An arginine, with two glutamates for company, stood out on the strands of the target, an HTH hxlR-type domain-containing protein from Actinomycetota. The binder was a nanobody, numbered here sequentially along its chain. All structures and binding effects below were predicted by computer, and none was measured at the bench.

Target sequence: MPPGTLAQRLVELERRYAVSILYASYEGCTRFNEFQQALGEIPPGTLVQRLVELERAGVLRREVRDARPPLVEYVLTGDGLRLRSVVDALAVWARA

Starting nanobody: QVQLQESGGGLVQAGGSLRLSCAASGNTLGIFRMGWYRQAPGKEREFVASISRAGFTDYADSVKGRFTISRDNAKNTVYLQMNSLKPEDTAVYYCAVRFYSVDSPVPTVYYWGQGTQVTVSS

Backbone model:
Amino acid sequence: MPPGTLAQRLVELERRYAVSILYASYEGCTRFNEFQQALGEIPPGTLVQRLVELERAGVLRREVRDARPPLVEYVLTGDGLRLRSVVDALAVWARA
Amino acid sequence: QVQLQESGGGLVQAGGSLRLSCAASGNTLGIFRMGWYRQAPGKEREFVASISRAGFTDYADSVKGRFTISRDNAKNTVYLQMNSLKPEDTAVYYCAVRFYSVDSPVPTVYYWGQGTQVTVSS
């Protein structure tokens, strides 16, 4: 799916766990095991799918870092960073 | 921009301990991971340890069990507790931060401190 369309981005954010993954990203999670631990109950296959969807939506980018063994990370894009105020507002609302 | 101030280096006997700290200041909102690299004379800079904003840690195999990284989010400061030091740990230790750029869709940038010398005598 082409990234960047408004309709596509809204659909991907409406998927279960999508906002929670973004919250974990703003808290510094970048690796699959970090997201899995932060979200707790997410099935691993679902986590894989959500990360792919957020990348296709242009919110995350998959990077392979030079390490032993090679390290896969999912980092926020500039577009992903612009969503921080929205996710922060949801977090404020949820704590009320 | 981000400014990094390292401290805590020095001379120590083998088996001893040191604690390094690195305080980040300036525009720190985009920092998502902080850590330490080291460079011995004539060698390439190598990874030592890192910690994410959420507290997830990573260590080089050569320091696991001896070094502990921690952070104080309120102070934007990272600490490296180095125990059971060996002469092979002698190096300049550099604080490094990974930073999200807010100015473009282009991504992560490393910022580096000036380094602090750690010398372990036998």
């Amino acid at each position: 799916m082409p990234p960047g369309t408004l309709a596509q981005r809204l659909v991907e954010l409406e998927r279960r766990y999508a906002v929670s993954i973004l919250y974990a990203s703003y808290e510094g999670c970048t690796r699959f095991n970090e997201f899995q631990q932060a979200l707790g109950e997410i099935p691993p296959g679902t986590l894989v799918q959500r990360l792919v969807e957020l990348e296709r939506a242009g919110v995350l980018r998959r990077e392979v870092r030079d390490a032993r063994p090679p390290l896969v990370e999912y980092v926020l894009t500039g577009d992903g960073l612009r969503l921080r105020s929205v996710v922060d507002a949801l977090a404020v609302w949820a704590r009320a | 921009q981000v400014q990094l101030q390292e401290s805590g280096g020095g001379l120590v006997q083998a088996g001893g301990s040191l604690r390094l700290s690195c305080a980040a200041s300036g525009n720190t909102l985009g920092i998502f991971r902080m850590g330490w690299y080291r460079q011995a004379p004539g060698k390439e800079r190598e990874f030592v340890a890192s910690i994410s904003r959420a507290g997830f840690t990573d260590y080089a195999d050569s320091v696991k069990g001896r070094f502990t990284i921690s952070r104080d989010n309120a102070k934007n400061t990272v600490y490296l507790q180095m125990n059971s030091l060996k002469p092979e740990d002698t190096a300049v230790y550099y604080c490094a931060v990974r930073f999200y750029s807010v100015d473009s869709p282009v991504p992560t940038v490393y910022y580096w401190g000036q380094g602090t010398q750690v010398t372990v005598s036998s």

In the starting model, the binder's CDR3 lay across the target's strands, around R65, E73 and V75. CDR1 and CDR2 met the target's stretch from E27 to Q37. Each trial mutated the template, meaning the best design so far.

Trial 1 made V106→R in CDR3, where the valine had no persistent contact. With the mutation introduced, predicted affinity held steady. The arginine only grazed the target's R61, a like charge with little to offer it, and was not kept.

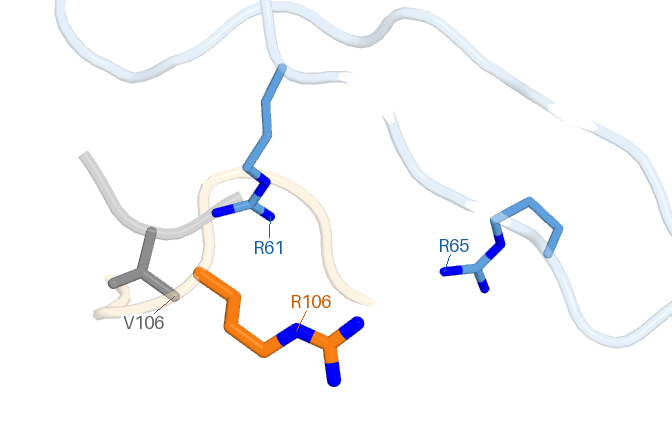
V106→R is shown with target R61 and R65, the old side chain in gray, the new in orange and the target's residues in blue. Dashes in these pictures mark polar contacts in a single prediction; only those that persist from model to model count as bonds in the text.

Trial 2 made Y110→E in CDR3, replacing a tyrosine hydrogen-bonded to the target's R65. The variant showed better predicted binding and became the template. The glutamate formed a salt bridge with R65, and the binder's R98 gained one with target E63. An opposite charge probably suited the arginine better than a neutral hydroxyl had.

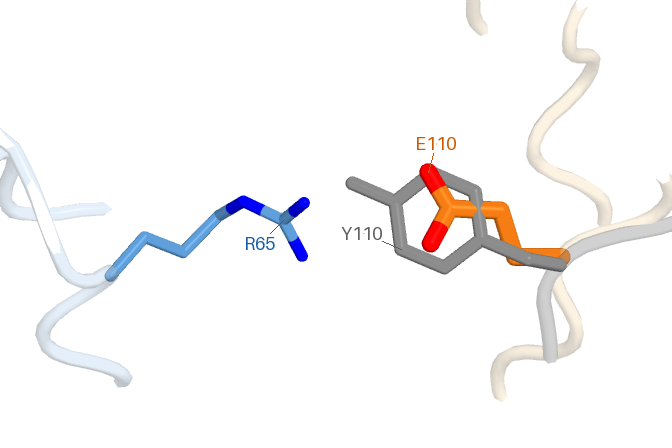
Y110→E is shown with target R65.

Trial 3 made R98→E in CDR3. The arginine had bridged the target's E63 and E73 while lying against R65, despite their shared charge. The prediction was that binding went sharply down. No reliable pose emerged, plausibly because the glutamates repelled the new acid, and R98 stayed.

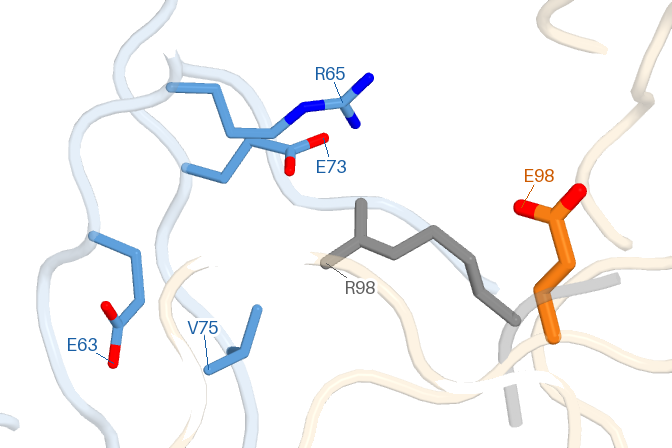
R98→E is shown with target E63, R65, E73 and V75.

Trial 4 made Y100→D + T108→N in CDR3. The tyrosine had covered the target's V75, L76 and L81 and hydrogen-bonded to the L76 backbone, while the threonine rested on V75. The predicted effect was much weaker binding, and the pair was dropped. The binder could not be placed with confidence. Polar replacements probably suited this hydrophobic patch poorly, though their separate effects were unknown.

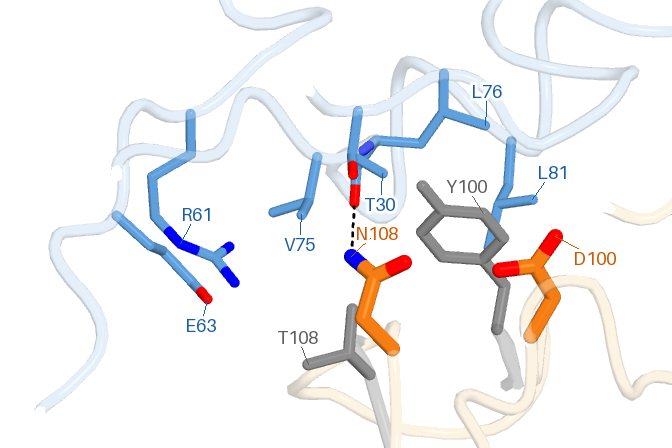
Y100→D + T108→N is shown with target T30, R61, E63, V75, L76 and L81.

Trial 5 repeated V106→R on the current template, in which the valine brushed the target's R61. Computed affinity again held steady. The arginine found no lasting partner, which was consistent with the lack of benefit, and the template stood.

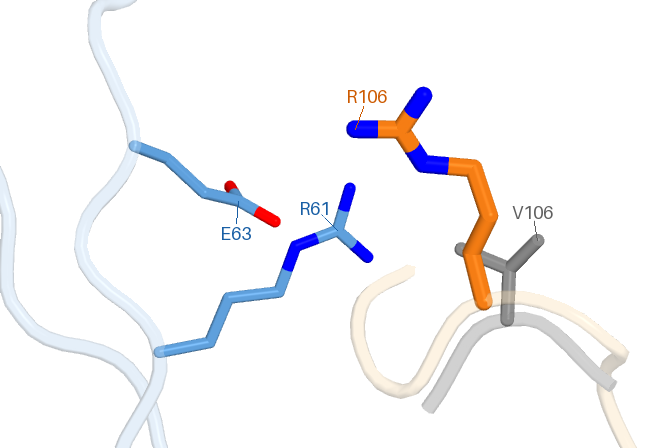
V106→R is shown with target R61 and E63.

Trial 6 made R98→M, at the arginine that paired with the target's E63 and E73. This variant showed poorer predicted binding and was set aside. Methionine made no stable contact, and the binder adopted a different pose. Since both a neutral and an acidic replacement had lost ground, the positive charge seemed to help anchor CDR3.

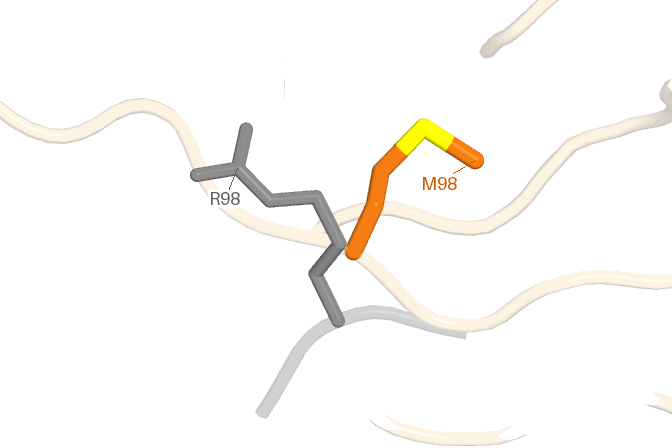
R98→M is shown with the old binder superimposed on the new pose and no target residue near enough to draw.

Trial 7 made I31→F + P107→I. The CDR1 isoleucine had no regular contact, and the CDR3 proline sat against the target's T77. The computed verdict was that binding went up, and both mutations entered the template. F31 remained out of contact and I107 only skimmed target R61, so their own contacts did not explain the gain. However, the binder's V106 now met T77, and its R33 reached target R31 and E73. The loops may have settled differently, but neither mutation could be credited alone.

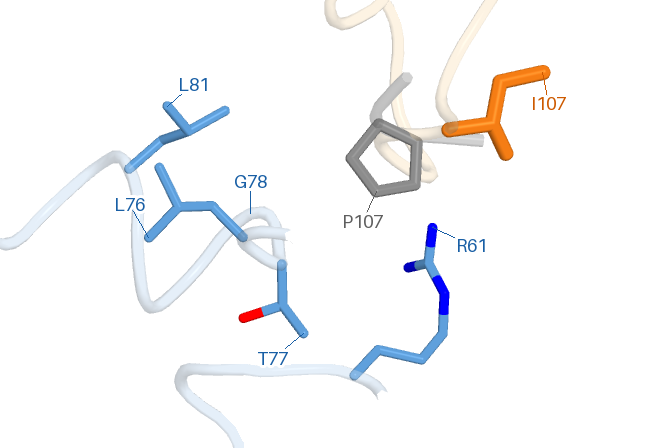
P107→I is shown with target R61, L76, T77, G78 and L81.

Trial 8 made S52→I in CDR2, where the serine lay just within reach of the target's G28 and E34. The expected effect was stronger binding, and the mutation was carried forward. Isoleucine fitted against G28, C29 and E34, and the neighboring binder residue R53 gained a backbone hydrogen bond with target E27. The larger, branched side chain probably filled space that serine had left open.

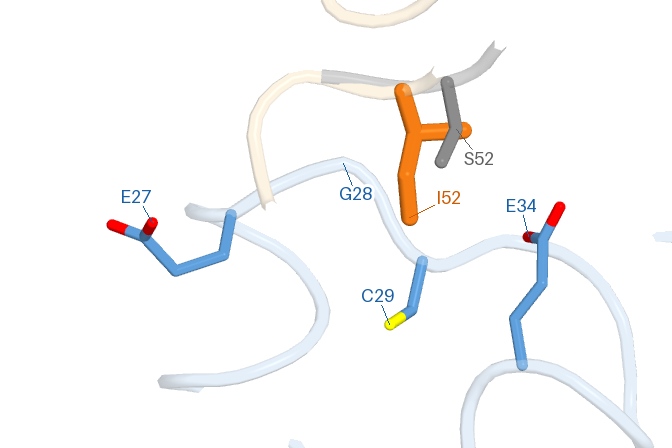
S52→I is shown with target E27, G28, C29 and E34.

Trial 9 made T108→S, trimming a methyl group from a residue resting on the target's V75. With serine in place, modelled affinity stayed level, and the template was retained. Serine still touched V75 and added a hydrogen bond to target E63. Such a bond may have done little more than replace one to water.

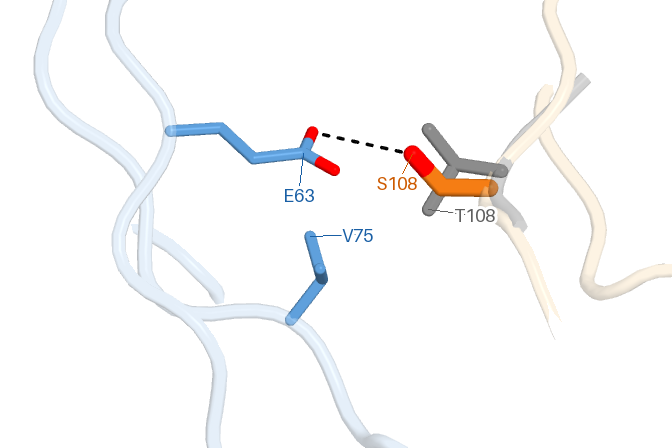
T108→S is shown with target E63 and V75.

Trial 10 made F56→L in CDR2, where the ring spanned the target's C29, E34, Q37 and A38. The variant showed essentially unchanged predicted binding and was not adopted. Leucine kept only E34 and Q37, while the binder's V106 gained a backbone hydrogen bond to target R61. A smaller hydrophobic group apparently sufficed here.

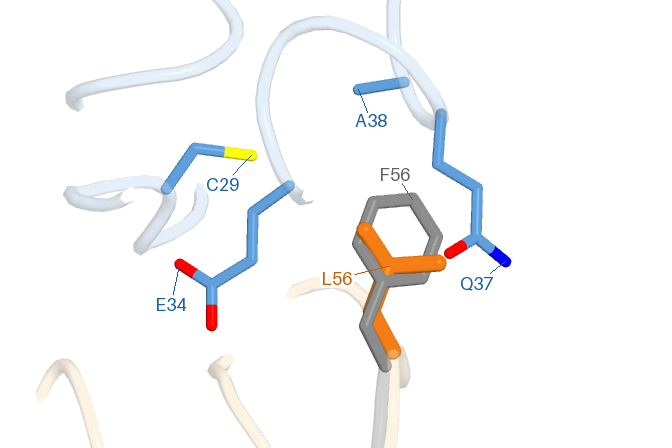
F56→L is shown with target C29, E34, Q37 and A38.

Trial 11 made A54→H + T108→V. The CDR2 alanine had touched the target's E27 and shared a backbone hydrogen bond with it, and the threonine had touched V75. The prediction put binding down, so the pair was discarded. Both new residues preserved those contacts, leaving the loss unexplained and attributable to neither in particular.

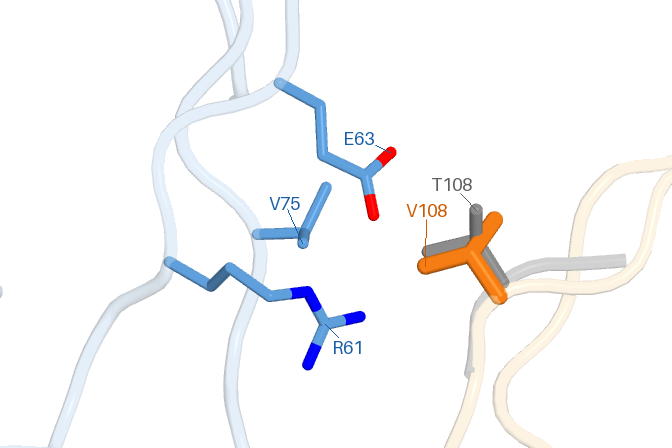
T108→V is shown with target R61, E63 and V75.

Trial 12 made R33→K in CDR1. The arginine had hydrogen-bonded to the target's T30, lain along R31 and formed a salt bridge with E34. The modelled result was far weaker binding, and R33 stayed. Lysine kept the bonds to T30 and E34 and also paired with target E73, but it left R31. The binder's I52 and F56 lost contact with E34, and F56 with target C29. Charge alone seemed insufficient, and arginine's broad, flat tip may have helped seat the neighboring loop.

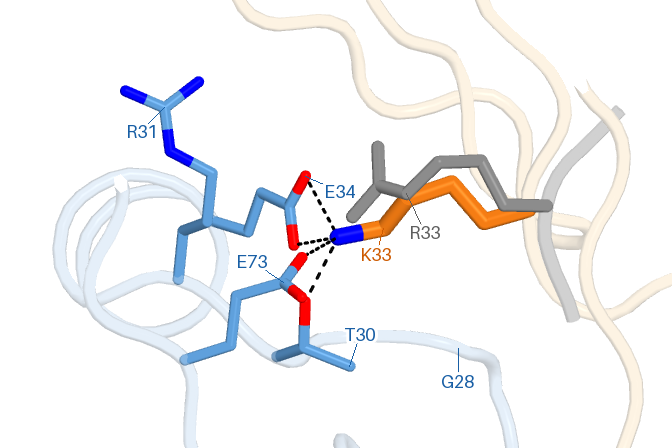
R33→K is shown with target G28, T30, R31, E34 and E73.

Trial 13 made R33→Y + V106→Y. The arginine had engaged the target's T30, R31 and E34, and the valine by now nestled against T77, G78 and L81. With both tyrosines introduced, predicted affinity fell steeply, and neither was kept. Y33 had no consistent partner, and Y106 offered only a backbone hydrogen bond to target R61. Losing the arginine could have accounted for the fall, but the lost valine packing may also have contributed.

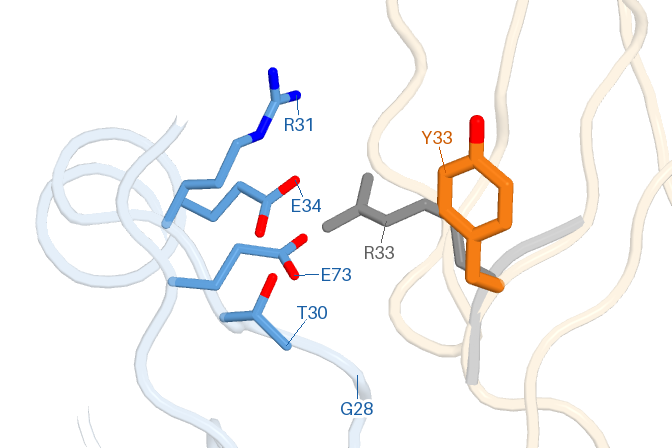
R33→Y is shown with target G28, T30, R31, E34 and E73.

Trial 14 made A54→N, at the residue lying against the target's E27 and bonded to its backbone. The variant showed about the same computed binding, and the template stood. Asparagine reproduced the alanine's contacts, as might be expected for a hydrogen bond that needed no side chain.

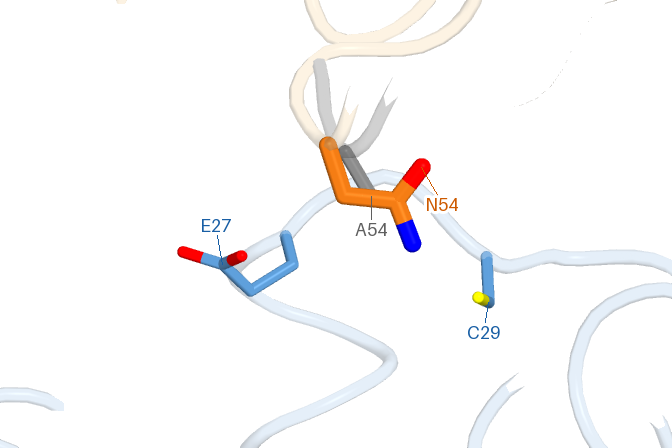
A54→N is shown with target E27 and C29.

Trial 15 made Y100→G, removing the ring that covered the target's V75, L76 and L81, along with the hydrogen bond to L76. The prediction was that binding went far down, and Y100 stayed. Glycine held no contact, and the binder's R33, I52 and A54 also lost some packing. The binder's L29 reached target L81 and R84, evidently without compensating. This single mutation suggested that the tyrosine was an anchor in its own right.

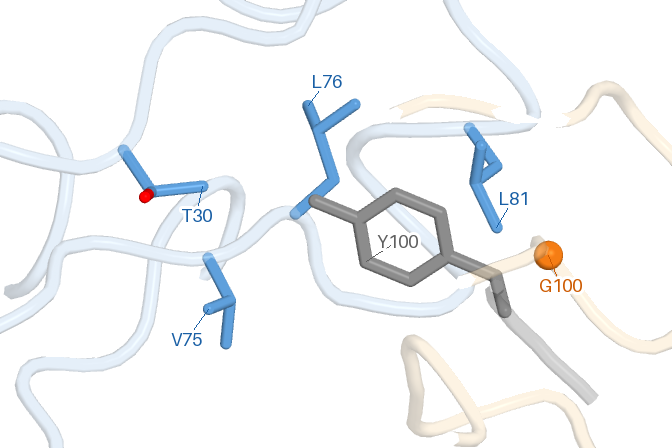
Y100→G is shown with target T30, V75, L76 and L81.

Trial 16 made L29→I + I52→M. The CDR1 leucine had lightly touched the target's L81, and the isoleucine had fitted against G28, C29 and E34. The computed effect was much weaker binding, and the template was kept. I29 leaned on L81 and M52 retained the isoleucine's partners, yet the binder's F56 lost target C29 and E34, and its R33 came away from R31. That disturbance may have caused the loss, though it could not be assigned to either mutation.

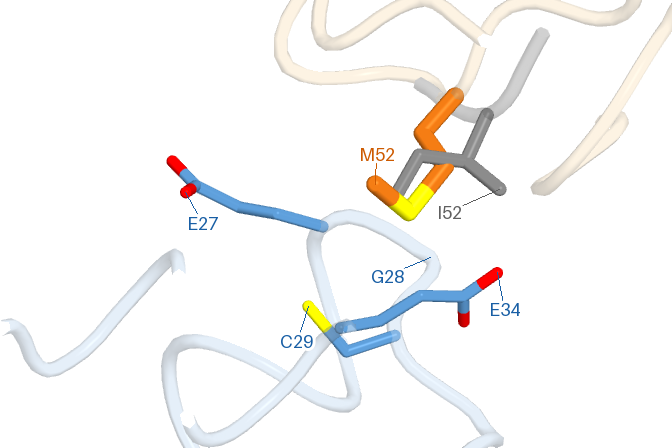
I52→M is shown with target E27, G28, C29 and E34.

The best design overall was the template from trial 8, carrying I31→F + S52→I + P107→I + Y110→E. It was predicted to bind far better than the starting nanobody, with a confidently modelled interface.

Final nanobody: QVQLQESGGGLVQAGGSLRLSCAASGNTLGFFRMGWYRQAPGKEREFVASIIRAGFTDYADSVKGRFTISRDNAKNTVYLQMNSLKPEDTAVYYCAVRFYSVDSPVITVEYWGQGTQVTVSS

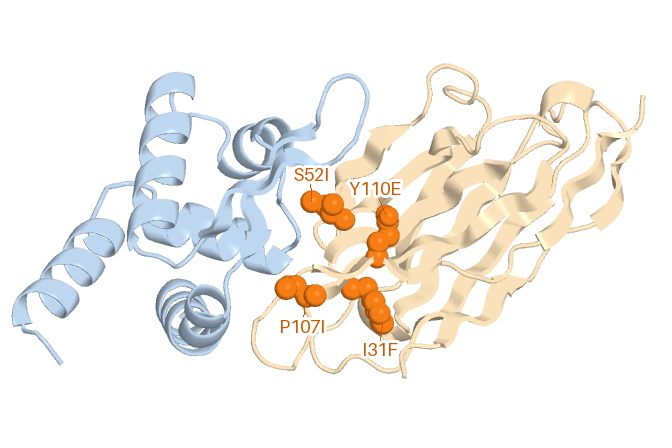
The final complex is shown with the target in pale blue, the binder in pale orange and the side chains that differ from the start as orange spheres.

For this target, the predictions favored matched charges beside well-fitted hydrophobic groups. On the strands, they favored arginine at binder position 98, facing target E73 and E63, and glutamate at 110, facing target R65. The target's patch of V75, L76 and L81 was best served by tyrosine at binder position 100, which combined a broad ring with a hydrogen bond to the target's backbone. Across the site, the models preferred arginine at binder position 33, against target T30, R31 and E34, and isoleucine over serine at 52, against target G28 and C29. F31 and I107 were supported only as a pair.

There was some latitude at binder positions 54, 56 and 108, which tolerated asparagine, leucine and serine respectively. The predictions argued against removing the charge at 98, stripping the ring from 100, or treating lysine as equivalent to arginine at 33.